The surface this binder covers on its target, an Rrf2 family protein, runs from the N-terminal segment and first helix across to a long helix near the C-terminus. It is largely nonpolar, with charged side chains along its borders. The binder is a 66-residue minibinder that lays two helices against it. All structures here are models, and every effect on binding is a computed estimate that no experiment has checked.

Target sequence: MLFTKECDYAIRIMRALSSGEFINVSTICTMENLSSAMTYKITRKLEKAGLLKSLRGANGGYALNRSLKDISLYDVCTSIEPDILLLECMKKDYQCSMNTQNTPCLVHGEFCRIQRILLQELQHKNLAELFRK

Starting binder sequence: GKMSKKEKERYEKLLIQEIILDKMADEAEYQAENNNSEVYKILYKILLKILMKVVKQIDKIRSKYQ

The two are predicted to dock like this:
């Protein structure tokens, strides 16, 4: 799987918070049809990454900590999954039988090239553009 | 005409890129549809854009050598 479901849920939570207002977890769950446990887990990760801020109390919840124009799709996804890998052969503990110092796997090389291009595109995709309309 | 060694290597890399991108795009489309995922919908569009650029480069090389 190219992205985890948690990365998709994170984008949806950022969408729920796009107004810039503080919104409690229960309301976020209703807006995006997410479980309370998953929403809480992901909002904590997003807060630790500096993308959200929290406020305690009856009028509290989570709000954006940065402008949507300054948050890339890459920023959100890496806050959830620091090592975004497109293919199994690109994991650091994976060993390709054909990828040696003397006979490097040509397919592995092209995977790395494609992943770099894709990650660059994700870095240029900001959430303001993504959530427009 | 005959491909140079350098152009033949570039052509072979493009063919590998096409296969990889086609598989990635198919997977992204599958995930977008079956999970109704906005992230995979975006990923699919990006992969198609990259794939089309690769296909155009392959076609350009092929047109030289008919």
């Amino acid at each position: 799987m190219l992205f985890t479901k948690e990365c998709d849920y994170a984008i949806r939570i950022m969408r729920a918070l796009s107004s810039g207002e503080f919104i409690n977890v229960s309301t976020i769950c209703t807006m995006e049809n997410l479980s309370s446990a998953m929403t809480y887990k992901i909002t904590r990760k997003l807060e630790k990454a500096g993308l959200l801020k929290s406020l305690r109390g009856a009028n509290g919840g989570y709000a954006l900590n940065r402008s949507l124009k300054d948050i890339s799709l890459y920023d959100v996804c890496t806050s959830i999954e620091p090592d975004i890998l497109l293919l199994e052969c690109m994991k650091k503990d994976y060993q390709c039988s054909m990828n040696t110092q003397n006979t490097p796997c040509l397919v592995h090389g092209e995977f790395c090239r494609i992943q770099r291009i894709l990650l660059q595109e994700l870095q240029h995709k900001n959430l303001a553009e993504l959530f427009r309309k | 005409g005959k491909m140079s060694k350098k152009e033949k290597e570039r052509y072979e890399k493009l063919l590998i890129q096409e296969i990889i991108l086609d598989k990635m795009a198919d997977e992204a489309e599958y995930q977008a549809e079956n999970n109704n995922s906005e992230v995979y919908k975006i990923l699919y569009k990006i992969l198609l854009k990259i794939l089309m650029k690769v296909v155009k480069q392959i076609d350009k090389i092929r047109s030289k050598y008919q």

At the outset, the binder's first helix lies along target residues L106, V107, E110, F111 and I114. Its second helix begins beside the target's F3 and D8 and continues past L118 and I117. Each round alters the baseline, the best design so far, which at first is the starting binder. Changes always refer to binder residues.

What happens when Q17Y and N35I, in the first helix, are combined with E38H in the second? The design scores far below the baseline and is dropped. Beforehand, Q17 hydrogen-bonds to the target's E110 and rests against I114, N35 grazes target K5, and the backbone of E38 hydrogen-bonds to target D8. The variant cannot be placed reliably on the target, so its contacts are unknown and no single change can be blamed.

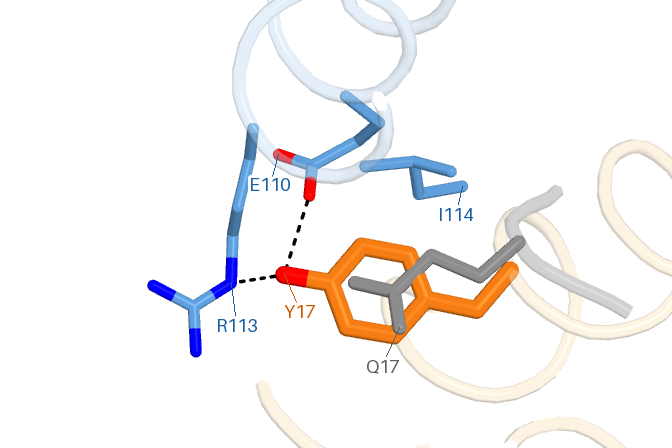
Q17Y is shown with target E110, R113 and I114, with the old side chain gray, the new one orange and target residues blue, as in all the close-ups. Dashes in these pictures mark polar contacts in a single prediction; the description keeps to bonds found in a majority of the models.

How does E38I, at the start of the second helix, fare on its own? It is predicted to boost binding and becomes the baseline. Isoleucine keeps the backbone hydrogen bond to target D8 and adds packing against I11 and R12, although binder V39 loses touch with target I11 and binder L43 with target L2. A nonpolar side chain probably covers this patch better, and removing a negative charge near D8 may also help.

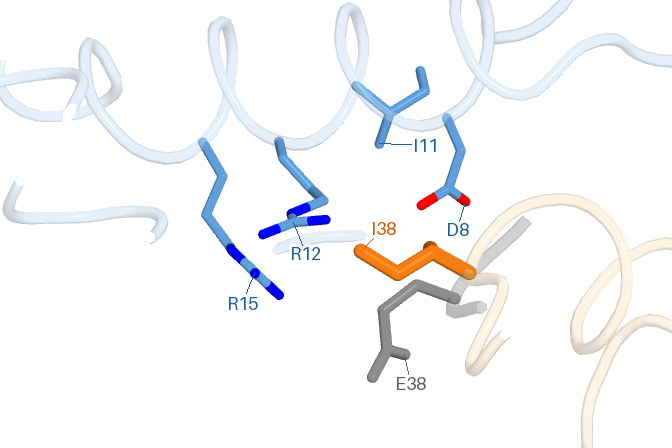
E38I is shown with target D8, I11, R12 and R15.

What comes of making I20F, S37T and I50V together? The trio is predicted to diminish binding sharply and is discarded. In the first helix, F20 stays on target F111 and I114 but trades E110 for V107. In the loop, T37 merely touches target D8, where serine makes a hydrogen bond. In the second helix, the shorter V50 keeps target I117 but loses L118. Any of these could contribute, and a new backbone hydrogen bond between binder N36 and target R12 evidently does not compensate.

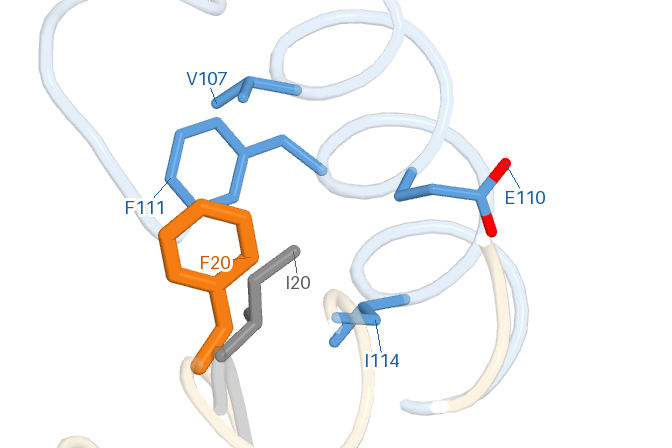
I20F is shown with target V107, E110, F111 and I114.

Does shortening a first-helix side chain with Q17N matter? The design scores about level with the baseline, so Q17 stays. Asparagine still hydrogen-bonds to target E110 and touches I114, though it no longer packs against E110, and binder I50 slips off target L118. Either amide seems able to supply the polar contact.

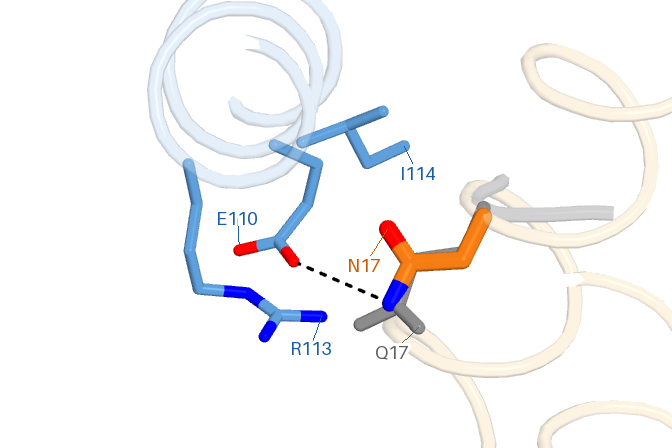
Q17N is shown with target E110, R113 and I114.

What does I50M do in the second helix? It scores above the baseline and is carried forward. Methionine keeps isoleucine's contacts with target I117 and L118 and also reaches I114, while binder I38 loses its contact with target R12. A longer, flexible side chain plausibly fits this nonpolar stretch better than one branched close to the backbone.

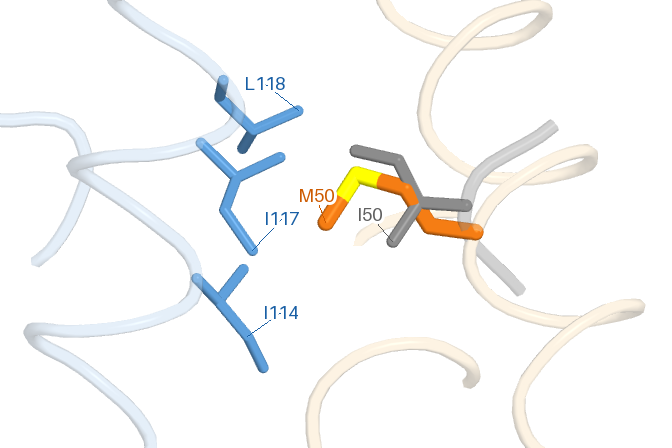
I50M is shown with target I114, I117 and L118.

How does the smaller side chain of L43V perform, midway along the same helix? This change is predicted to boost binding and joins the baseline. Leucine touches only target F3, whereas valine touches L118 as well. Nearby, binder M24 gains target F111 and binder I46 gains target L122, while binder L47 and M50 lose L118. Since a shorter residue picks up a contact, the helices may be settling differently against the target.

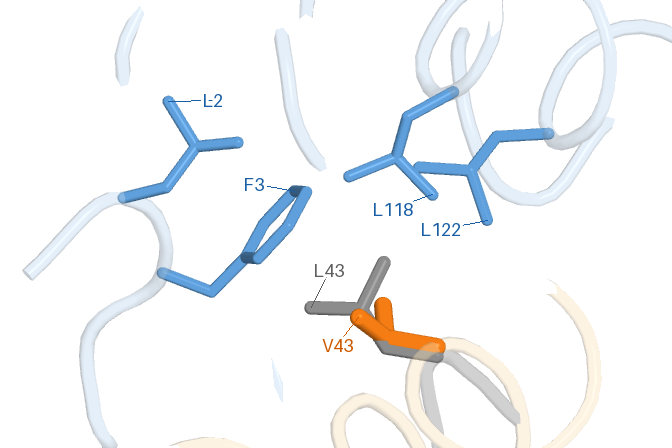
L43V is shown with target L2, F3, L118 and L122.

Does E27D, in the first helix, make a difference? Predicted binding is essentially unchanged, and E27 is retained. Neither residue holds a lasting contact with the target, and both carry the same charge, so the interface has little to respond to.

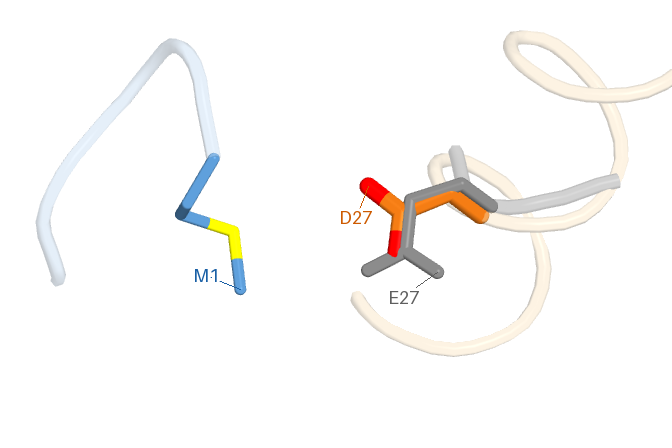
E27D is shown with target M1.

What about K60L, toward the end of the second helix? It scores on a par with the baseline and is not adopted. Both lysine and leucine stay clear of the target, so a nonpolar side chain here has no target surface to cover.

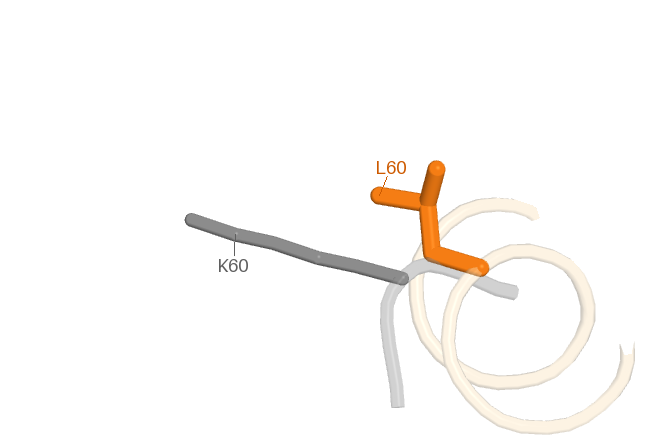
K60L is shown, with no target residue near enough to be drawn.

How does V39L fare, near the start of that helix? The result is a virtual tie, and V39 stays for this round. Valine packs against target F3, C7, D8 and C77. Leucine keeps F3, C77 and the backbone hydrogen bond to D8, but exchanges the packing on C7 and D8 for I11. The pocket appears to accept either aliphatic shape.

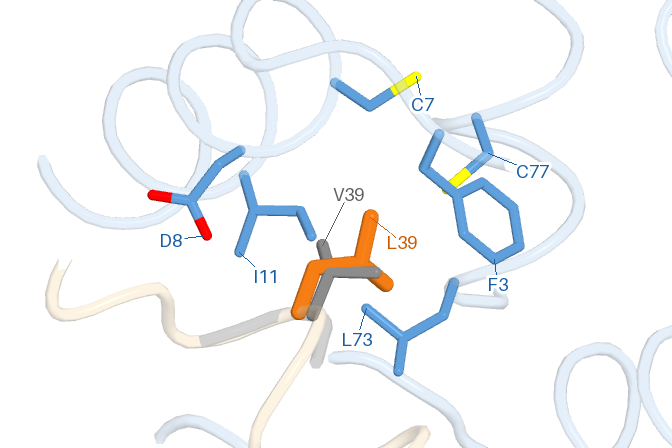
V39L is shown with target F3, C7, D8, I11 and C77.

What if V39L is accompanied by M24W and I42V? Together they score above the baseline, and all three are kept. In the first helix, M24 touches target F111 and I114, and the broad tryptophan ring extends that coverage to L2, L86 and Q115. L39 behaves as in the previous round. V42 keeps target L73 and K125 but gives up L130, and binder L47 regains target L118. Because V39L alone makes little difference, W24 is a tempting explanation, but its effect cannot be separated from that of V42 or of the combination.

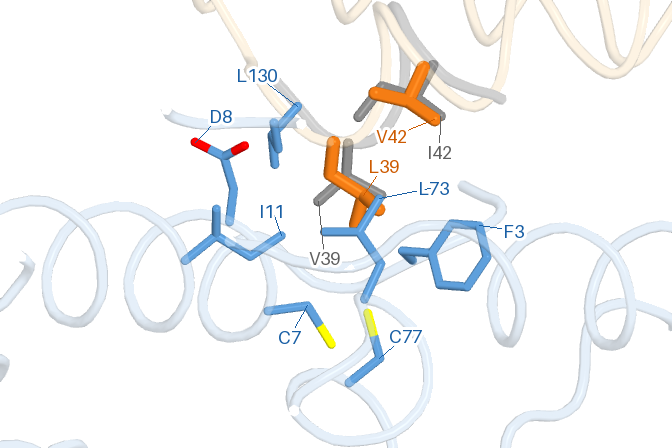
V39L and I42V are shown with target F3, I11, L73, C77 and L130.

Where do I20L, L39F and M50I take the design? They put it far below the baseline, and none is kept. L20 has the same target partners as isoleucine, F39 adds packing against target C7 and D8, and I50 loses target I114. Hydrogen bonds also vanish, between the binder's I38 backbone and target D8 and between binder Y40 and the target's L2 backbone, though binder N35 gains one to target R12. The phenyl ring may crowd its pocket, and M50I reverses an earlier gain, but this round isolates neither effect.

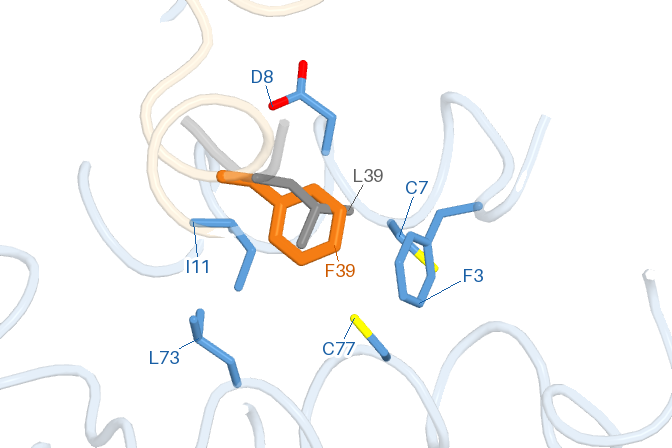
L39F is shown with target F3, C7, D8, I11 and C77.

What follows from Q17K, I38P and L39V? The set is predicted to diminish binding greatly, so the baseline stands. K17 forms a salt bridge with target E110 but loses I114, and binder K13 now lies near the like-charged target R113. Proline has no backbone NH to donate, and position 38 loses its hydrogen bond to target D8, along with packing on R15 and L130. V39 still occupies its pocket and earlier scored much like leucine, which casts suspicion on the other two changes without deciding between them.

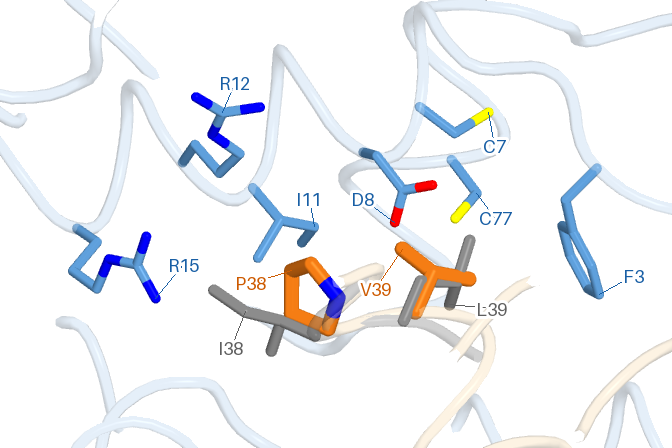
L39V and I38P are shown with target F3, D8, I11, R15 and C77.

How does the polar replacement L39N do alone? It scores far below the baseline and is rejected. Asparagine keeps target F3 and hydrogen-bonds to the backbone of C7, but loses the packing on I11 and C77 and the backbone hydrogen bond to D8. Binder W24 also loses target L2, and binder L47 loses target L118. Though close to leucine in size, the amide is probably costly to bury in so nonpolar a pocket.

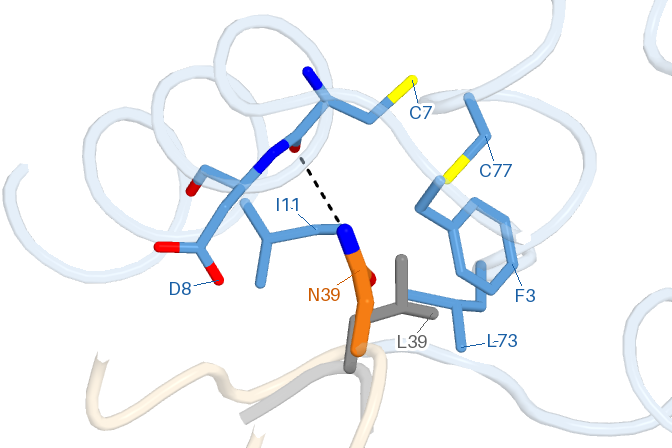
L39N is shown with target F3, C7, D8, I11 and C77.

What is the effect of I20S in the first helix? It is predicted to diminish binding, and I20 remains. Isoleucine lies against target E110, F111 and I114, whereas serine reaches only F111. The small polar side chain likely leaves this part of the target helix poorly covered.

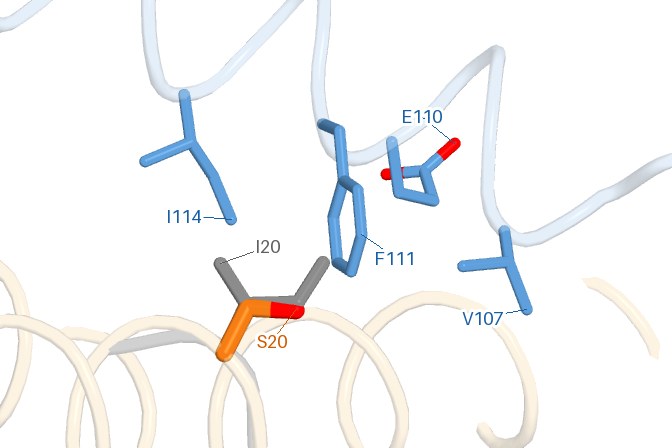
I20S is shown with target V107, E110, F111 and I114.

Does moving the side chain's branch point with I38L alter anything? The two designs score much alike, so I38 stays. Leucine preserves the backbone hydrogen bond to target D8 and the packing on I11 and R15, losing L130. Exact shape seems secondary here, provided the residue is aliphatic and keeps its backbone NH.

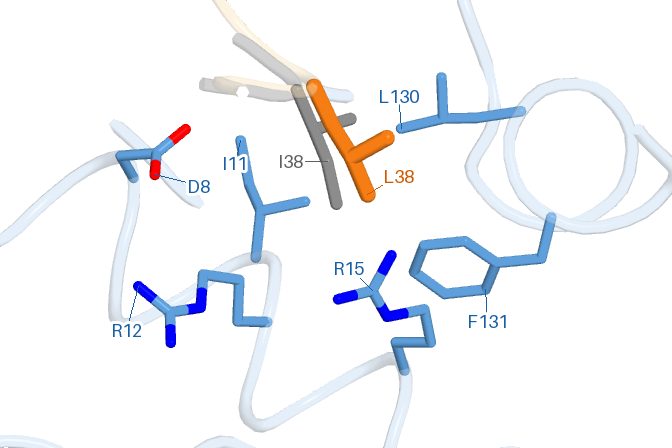
I38L is shown with target D8, I11, R15 and L130.

How does L39T compare with the baseline? It scores below it and is set aside. Threonine keeps target F3 and the backbone hydrogen bond to D8, and adds a side-chain hydrogen bond to D8, yet loses I11 and C77. Binder W24 and Y40 also lose, respectively, packing and a hydrogen bond with target L2. Threonine is shaped like valine, which this pocket accepts, so its hydroxyl is the likely problem.

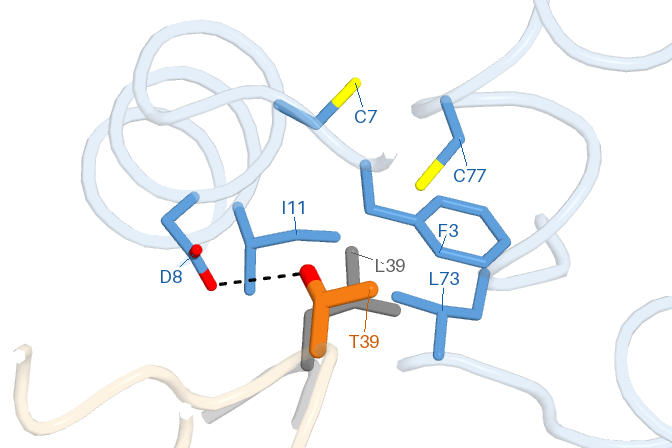
L39T is shown with target F3, C7, D8, I11 and C77.

What does N36K bring to the loop between the helices? Predicted binding hardly moves, and N36 is retained. Neither side chain engages the target consistently, so the added positive charge apparently finds no partner.

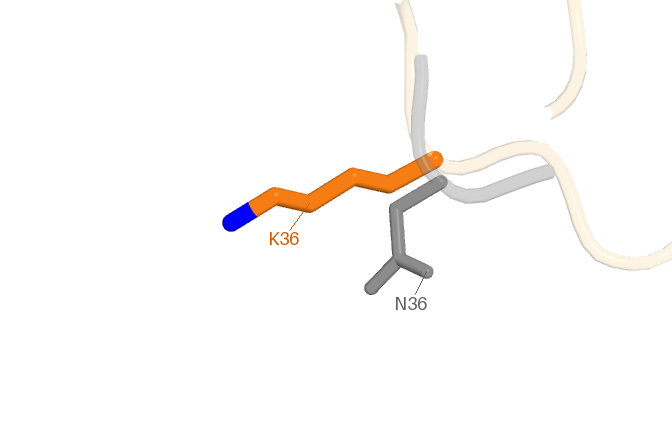
N36K is shown, with no target residue close enough to appear.

The best design overall carries M24W, E38I, V39L, I42V, L43V and I50M. It scores far above the starting binder, and its interface is modelled with confidence.

Final binder sequence: GKMSKKEKERYEKLLIQEIILDKWADEAEYQAENNNSILYKVVYKILLKMLMKVVKQIDKIRSKYQ

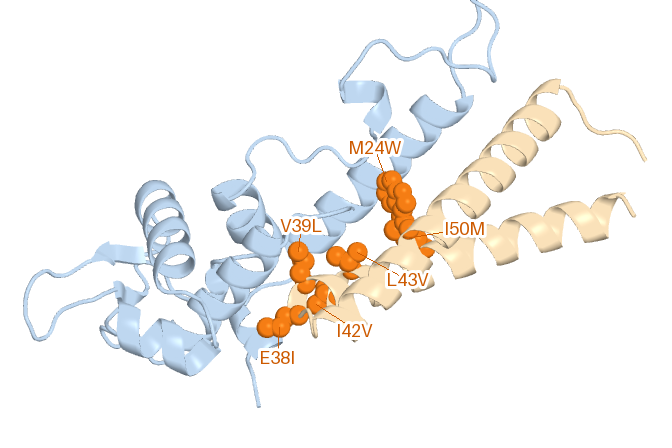
The final complex is shown with the target pale blue, the binder pale orange and the side chains that differ from the start as orange spheres.

For this target, the predictions favor close nonpolar packing by both binder helices, bordered by hydrogen bonds. In the first helix, I16, I20 and L21 cover the target from L106 to I114, with isoleucine preferred to serine at 20. Either amide at 17 can pair with target E110. W24 bridges target L2 and F111, though its benefit is seen only alongside other changes.

In the second helix, the models favor isoleucine or leucine at 38 against target I11, and valine or leucine at 39 against F3 and C77. The backbone at both positions hydrogen-bonds to target D8, as does S37 from the loop, while Y40 bonds to the target's backbone at L2 and F3. Compact valine suits 43, V42, I46 and L47 continue the packing, and methionine at 50 reaches target I114 and I117.

The predictions argue most clearly against polar residues at 39, even ones that form new hydrogen bonds, and against serine at 20. Proline at 38, phenylalanine at 20 or 39, and tyrosine or lysine at 17 deserve caution, although they appear only in unfavorable combinations. The changes tried at 27, 36 and 60, which lack lasting contact with the target, offer no predicted gain.